Biochemist: A phenylalanine on a loop, set within a run of hydrophobic residues, marks this site on a DUF2147 domain-containing protein. The binder is a 72-residue minibinder.

The target sequence is: MVHKVFFICFLIGSVMQGYGQDDRVLGLWKTIDDNTGEAKSIVEIYTQNDKVYGKIVAILNPDDRDKTCIYCEGDEKGQPLIGLDIIKNMQWDDDRYEDGTIFDPEKGKTYNAKLWVDEQDADVLKVRGYIAFLFRTQEWQRHK

The starting binder is: QDDEDAEELKEIYENSDSPEELKAAVSDAASMMFGPIKLHVSGAPNDEEEVSPEELAEALKEYLEKWEEENQ

Folding the sequences together gives this model.
Amino acid sequence: MVHKVFFICFLIGSVMQGYGQDDRVLGLWKTIDDNTGEAKSIVEIYTQNDKVYGKIVAILNPDDRDKTCIYCEGDEKGQPLIGLDIIKNMQWDDDRYEDGTIFDPEKGKTYNAKLWVDEQDADVLKVRGYIAFLFRTQEWQRHK
Amino acid sequence: QDDEDAEELKEIYENSDSPEELKAAVSDAASMMFGPIKLHVSGAPNDEEEVSPEELAEALKEYLEKWEEENQ
């Protein structure tokens, strides 16, 4: 009699399958200028508090390395672009990270975002930004 | 956030003189991390295809009309 109750509790736990993560998004990614094919920056994607973030760790044009975030708000205003979190609060949902944002420090604009590793090439990260019902998707290349 | 996007799109829509100019302006505003990227409509039957200027103009008009009704 008692063993049947414990079996039901284990089955309820099994229904929680599908919540997860895709650790392949983690690491260093080159943002690519689609016109030239050259990398513009390197973004580190990492986990904090069970969410995914992305920070600028390098800016490849020497003329831009000392730039600061003039469009940021609060404590980030006027701080260097290197070290700035531009991807925030991404959460895994089914087949991609979503419900977070990406910030463009050159425009001062925040986009609702989705991101996922390409289904056919694990060295390609898809980064999608939205304005309302409209979207674009960028492809970043794994660094190293 | 949604209201900020709607207000930006309304200004672009009102300041554009043609579907082609509208699409160019929306594409520039939607540019993230800078590169030529095809613009798509979320929720379209085939959102893997880039939206045409005429389809964008119609979809944006309908979106803004709905947004304005909800915020009267």
């Amino acid at each position: 009699m008692v063993h049947k109750v414990f079996f039901i509790c284990f089955l309820i736990g099994s229904v929680m399958q599908g919540y997860g993560q895709d650790d392949r998004v983690l690491g260093l990614w080159k943002t690519i200028d689609d016109n030239t094919g050259e990398a513009k920056s390197i973004v580190e994607i990492y986990t904090q508090n069970d969410k995914v973030y992305g920070k600028i760790v390098a800016i490849l044009n020497p003329d831009d390395r000392d730039k600061t975030c003039i469009y940021c708000e609060g404590d980030e205003k006027g701080q260097p672009l290197i070290g700035l979190d531009i991807i925030k609060n991404m959460q895994w949902d089914d087949d991609r990270y979503e419900d977070g944002t990406i910030f463009d420090p050159e425009k001062g604009k925040t986009y609702n975002a989705k991101l996922w590793v390409d289904e056919q090439d694990a060295d390609v990260l898809k980064v999608r930004g939205y304005i309302a019902f409209l979207f674009r998707t960028q492809e970043w290349q794994r660094h190293k | 956030q949604d209201d900020e996007d709607a207000e930006e799109l309304k200004e672009i829509y009102e300041n554009s003189d043609s579907p082609e100019e509208l699409k160019a302006a929306v594409s520039d505003a939607a540019s993230m991390m800078f590169g030529p990227i095809k613009l798509h409509v979320s929720g379209a039957p085939n959102d893997e295809e880039e939206v045409s200027p005429e389809e964008l103009a119609e979809a944006l008009k309908e979106y803004l009309e709905k947004w304005e009704e909800e915020n009267q």

How do they meet?

Structural biologist: Every structure and outcome here is a computed prediction, and none is an assay measurement. That phenylalanine, target F133, lies against binder helix 3. Helix 1 forms salt bridges to target K109, while the long loop after helix 2 crosses the target's strands and pairs with the backbone at F133 and F135.

Biochemist: The first step is H40L, in that long loop. What happens?

Structural biologist: Predicted binding is about the same, so the start remains the running best. Leucine, like histidine, rests against target F135 and keeps the backbone hydrogen bond to it, suggesting that the imidazole is dispensable.

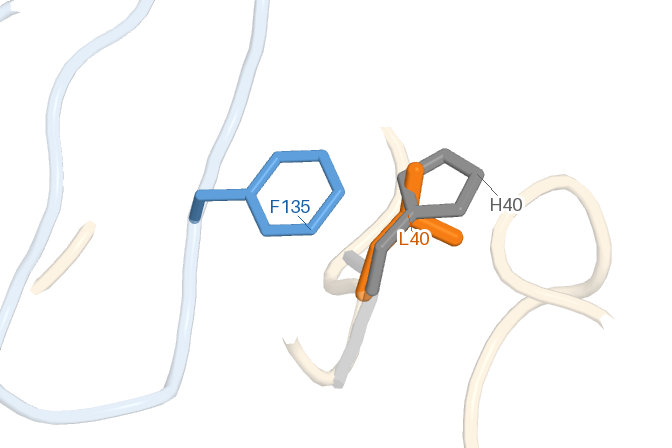
H40L beside target F135, with the old side chain gray, the new one orange and target residues blue. The close-ups each come from a single predicted structure, whose polar contacts are dashed; some don't hold up in repeat predictions, and the text doesn't count them.

Biochemist: What about K38H, two residues earlier?

Structural biologist: It comes out level and is not kept. Either side chain only grazes target F135 and R136. Binder A30 and I37 lose some packing, at no evident cost.

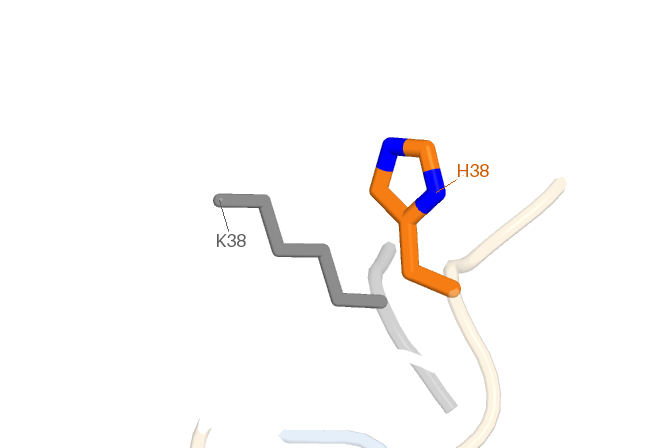
K38H, with no target residue near enough to draw.

Biochemist: And L39V, between those positions?

Structural biologist: The prediction hardly moves, and leucine stays. The shorter valine trades contact with target R136 for L134, perhaps an even exchange.

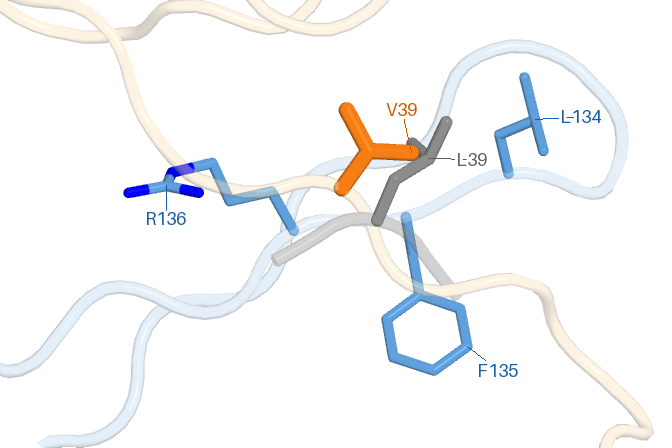
L39V with target L134, F135 and R136.

Biochemist: How does the loop pair P36G/K38D fare?

Structural biologist: It comes out ahead in the prediction and becomes the running best. Proline leans on target N35, whereas glycine hydrogen-bonds through its backbone to target D34 and R136. Binder residue 38 stays peripheral, and I37 gives up its earlier packing. Removing the rigid ring may let the loop settle differently, but this step cannot separate the two mutations.

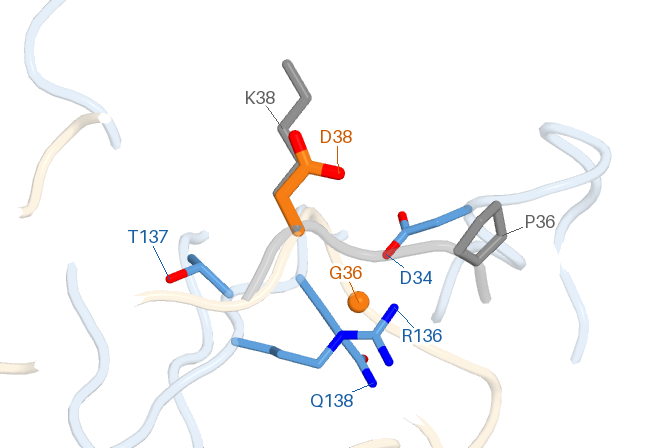
P36G/K38D, the old binder laid onto the new pose, with target D34, R136, T137 and Q138.

Biochemist: What does the neighbouring I37G do?

Structural biologist: Predicted binding is stronger, and the mutation is carried forward. Isoleucine's contact with target E139 goes, but the backbone keeps its hydrogen bond to target T137 and adds one to R136. Glycine's flexibility probably helps the chain approach the arginine.

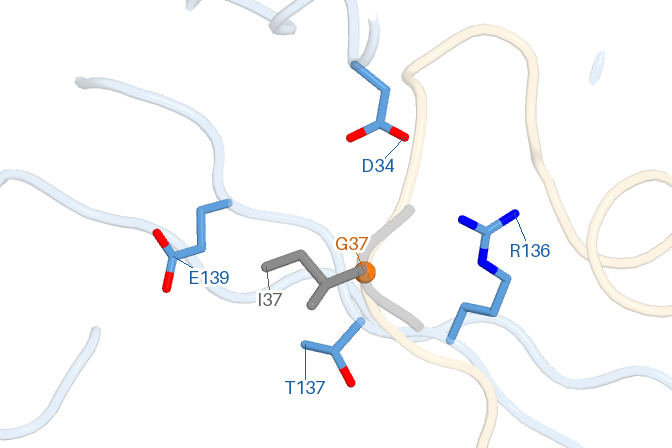
I37G with target D34, R136, T137 and E139.

Biochemist: And L39M/S42Y, further along the loop?

Structural biologist: That pair falls far behind in the prediction and is dropped. Methionine adds contact with target L134 and tyrosine with Y130, yet binder G36 and A30 lose their hold on target R136. The added bulk may displace the loop, though neither mutation can be blamed alone.

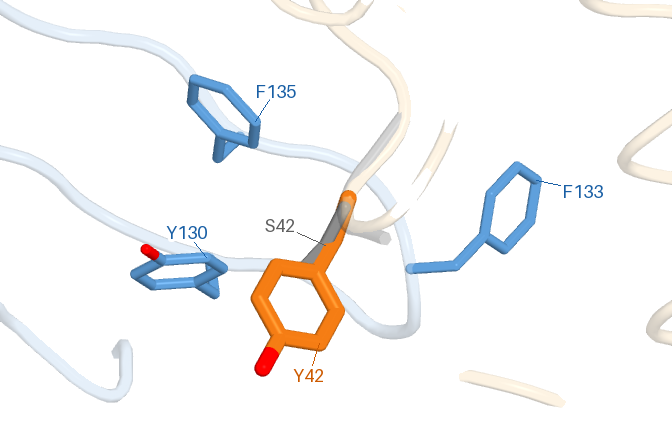
S42Y with target Y130, F133 and F135.

Biochemist: What comes of M33G, near the loop's beginning?

Structural biologist: It gives stronger predicted binding and a new running best. Methionine's packing against target D104 disappears, while the backbone keeps its hydrogen bond there and gains one to target K40. Binder S31 also rearranges its bonds, reaching target Q138, although G37 lets go of target T137. This charged patch seems to suit a close backbone better than a greasy side chain.

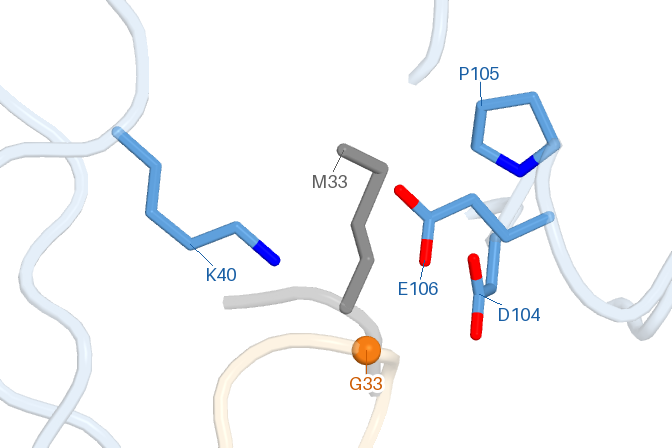
M33G with target K40, D104, P105 and E106.

Biochemist: How about A30S/D38N, in helix 2 and the loop?

Structural biologist: Predicted binding is weaker, so neither is kept. Serine touches target R136 as alanine does, and asparagine stays at the margin, but binder S31 and F34 lose contact with target Q138. Either the added hydroxyl or the lost charge could be responsible.

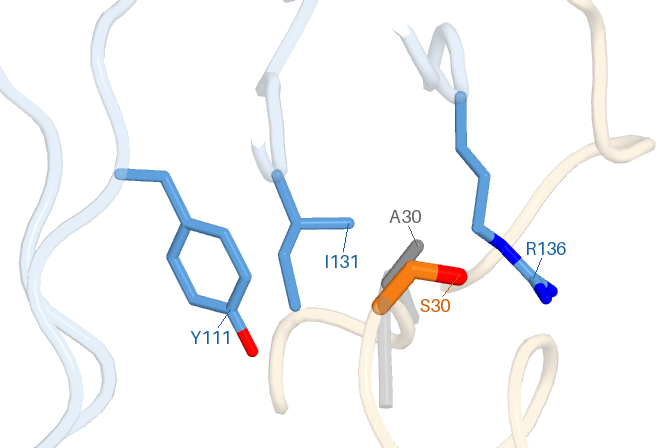
A30S with target Y111, I131 and R136.

Biochemist: And A30M/A59V, in helices 2 and 3?

Structural biologist: The prediction is essentially a tie, leaving the running best in place. Methionine reaches beyond target R136 to Y130, I131, L134 and F135, and valine keeps alanine's contact with target F133. Losses elsewhere, including binder S31's bond to target K107, may offset the extra packing.

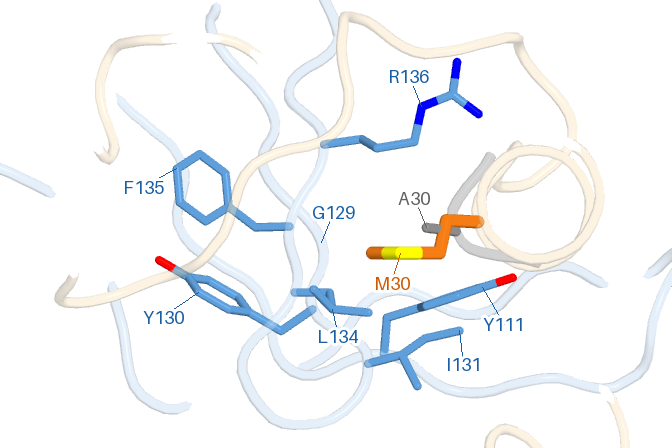
A30M with target residues including Y130, I131, L134, F135 and R136.

Biochemist: What does D38Y do by itself?

Structural biologist: It comes out behind in the prediction, and aspartate stays. Both residues merely brush target F135 and R136, so direct contacts explain little, although binder S31 shifts its hydrogen bonds. A longer-range attraction between aspartate and the arginine is plausible, and would fit the other variants at this position.

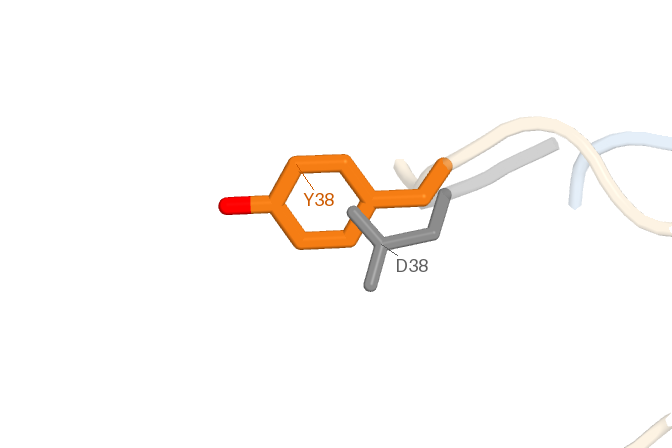
D38Y, with no target residue close enough to show.

Biochemist: What about M32Y, just past helix 2?

Structural biologist: Binding is predicted to weaken, and the mutation is discarded. Methionine lies across target I102, Y111, R128, G129 and Q138. Tyrosine retains only I102 and Q138, with a new backbone bond to the latter. Its rigid ring probably fits this surface less well than an aliphatic chain.

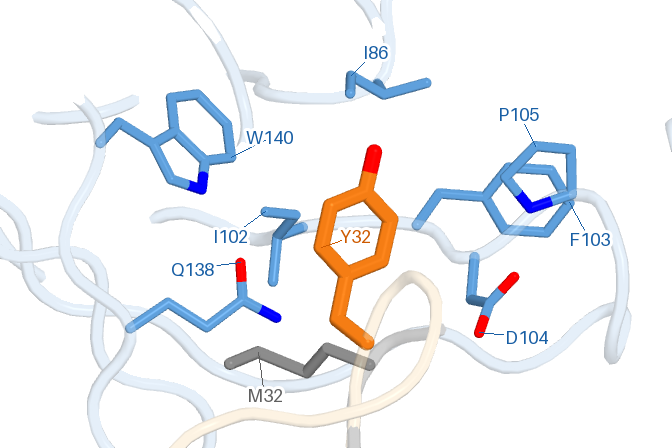
M32Y with target residues including I102, D104, Q138 and W140.

Biochemist: And L56M, in helix 3?

Structural biologist: This one trails the running best in the prediction, so leucine remains. Leucine sits against target L134, which methionine scarcely reaches. The branched shape seems the better match, even though binder L39 picks up contact there in the variant.

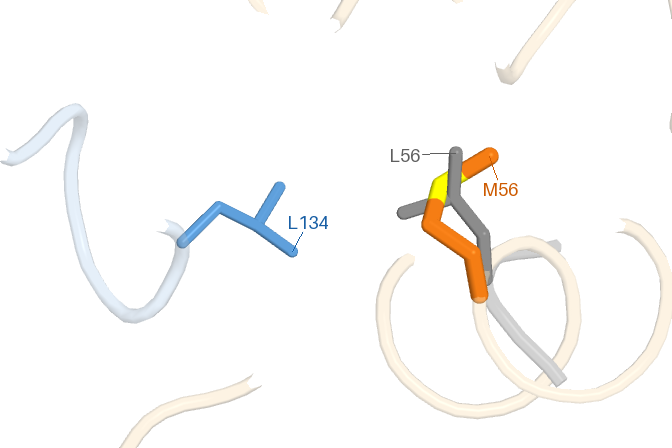
L56M beside target L134.

Biochemist: How does A30L/D47L turn out?

Structural biologist: Predicted binding is little changed, and the pair is left aside. L30 spreads over target Y111, Y130, I131, L134, F135 and R136, while loop residue 47 loses its faint touch on target F135. Binder D28, M32 and L39 each shed a contact, which may cancel any gain.

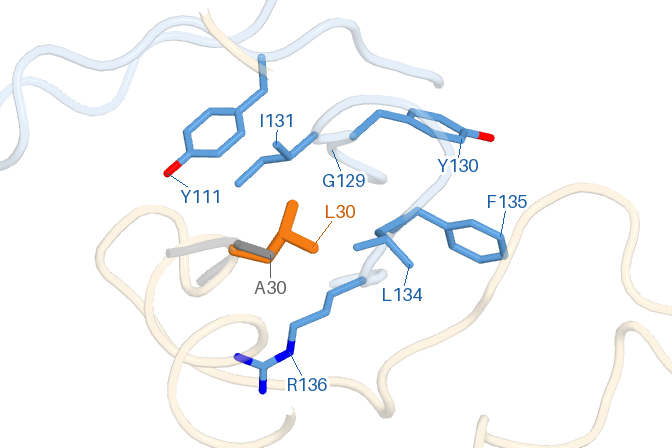
A30L with target residues including Y111, Y130, I131, L134 and R136.

Biochemist: What of A29L, also in helix 2?

Structural biologist: The result is weaker predicted binding, so alanine is retained. Leucine keeps the backbone bond to target Y111 and adds contact with K109 and I131, but binder D5 loses its packing against target A132. Leucine may crowd the patch that helix 1 uses.

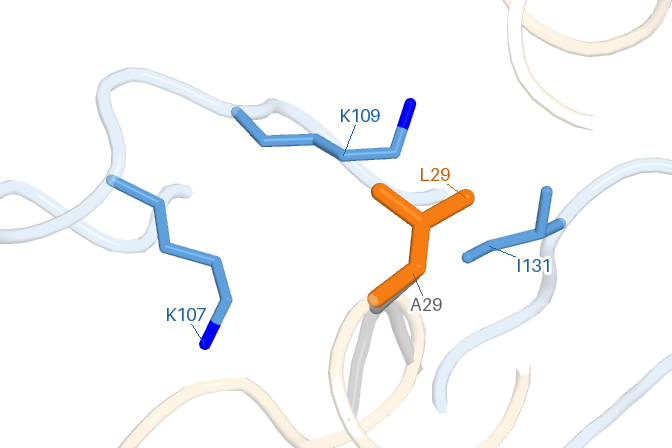
A29L with target K107, K109 and I131.

Biochemist: And V26L, a turn earlier?

Structural biologist: It lands behind in the prediction and is not carried forward. Valine is only at the edge of target L134, whereas leucine presses against it. That looks favorable, so the contacts do not explain the result.

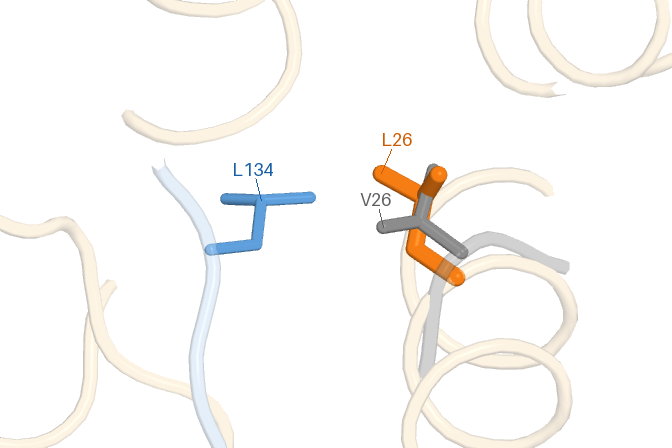
V26L beside target L134.

Biochemist: What happens with G35L, back in the loop?

Structural biologist: Predicted binding is far weaker, and glycine stays. Its backbone bond to target Q138 is lost, as is binder G36's to target R136, while leucine only skims target D34 and Q138. The loop probably needs a shape or closeness here that a bulky side chain prevents.

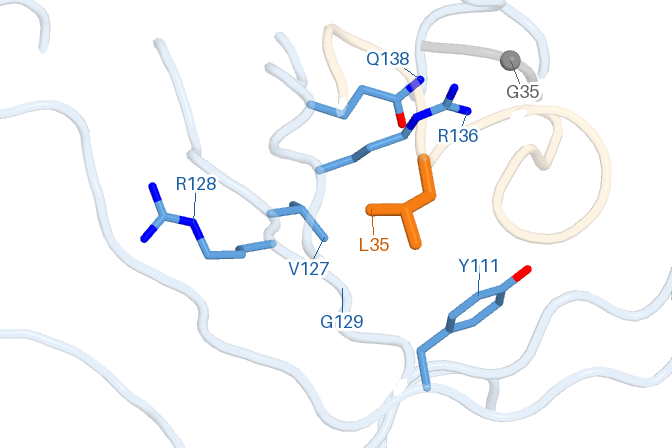
G35L, the old binder laid onto the new pose, with target residues including Y111, R136 and Q138.

Biochemist: And M32V?

Structural biologist: It comes out about even in the prediction, so methionine is kept. Valine covers less surface but holds target I102 and Y111, and its backbone bonds to Q138. Since tyrosine at this position loses target Y111 and falls behind, that contact may matter more than side-chain length.

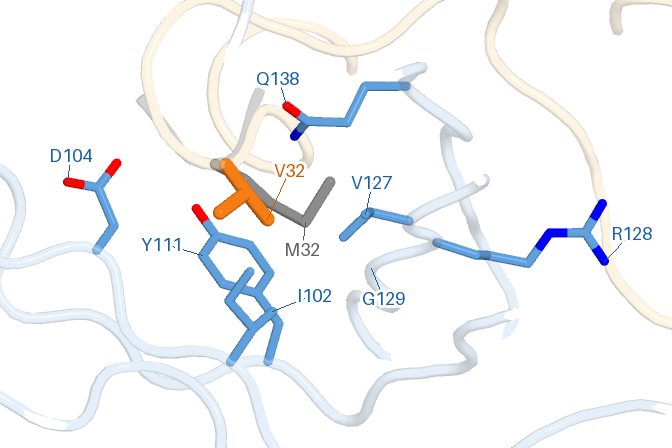
M32V with target residues including I102, Y111 and Q138.

Biochemist: Which design is best overall?

Structural biologist: The one carrying M33G/P36G/I37G/K38D, which comes out far ahead of the start in the prediction and has a confidently modelled interface.

Its sequence is: QDDEDAEELKEIYENSDSPEELKAAVSDAASMGFGGGDLHVSGAPNDEEEVSPEELAEALKEYLEKWEEENQ

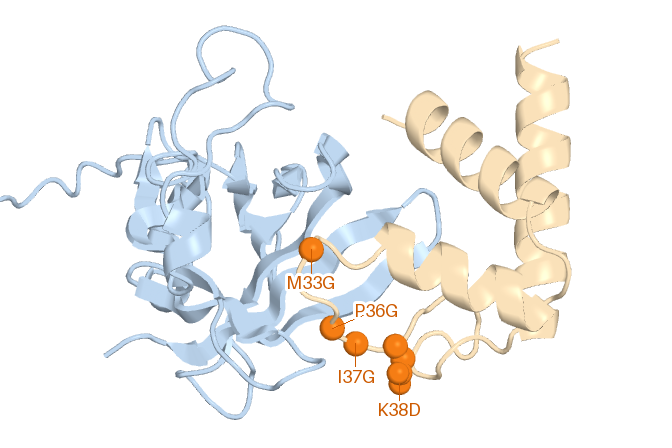
The whole final complex, with the target pale blue, the binder pale orange and side chains that differ from the start as orange spheres.

Biochemist: So what does this target want from a binder?

Structural biologist: The predictions favor a loop that offers its backbone to the target's polar residues. Glycines at binder positions 33, 35, 36 and 37 supply hydrogen bonds to target K40, D104, Q138, D34 and R136, with aspartate preferred nearby at binder position 38. An aliphatic residue at 32, methionine or valine, covers target I102 and Y111, and binder F34 rests against target W140.

Around target F133, they favor backbone pairing from binder positions 40 and 42, with either histidine or leucine at 40. Binder A59, L60 and Y63 surround the ring, and L56 meets target L134. The acidic binder residues D5 and E8 pair with target K109, though no step varies them.

The predictions argue mainly against added bulk: leucine at 35 and the L39M/S42Y pair above all, then tyrosine at 32 or 38 and leucine at 26 or 29. Methionine at 56 is also disfavored. Larger hydrophobic residues at 30 appear tolerated in the pairs tried, but touching more of the target does not by itself strengthen predicted binding.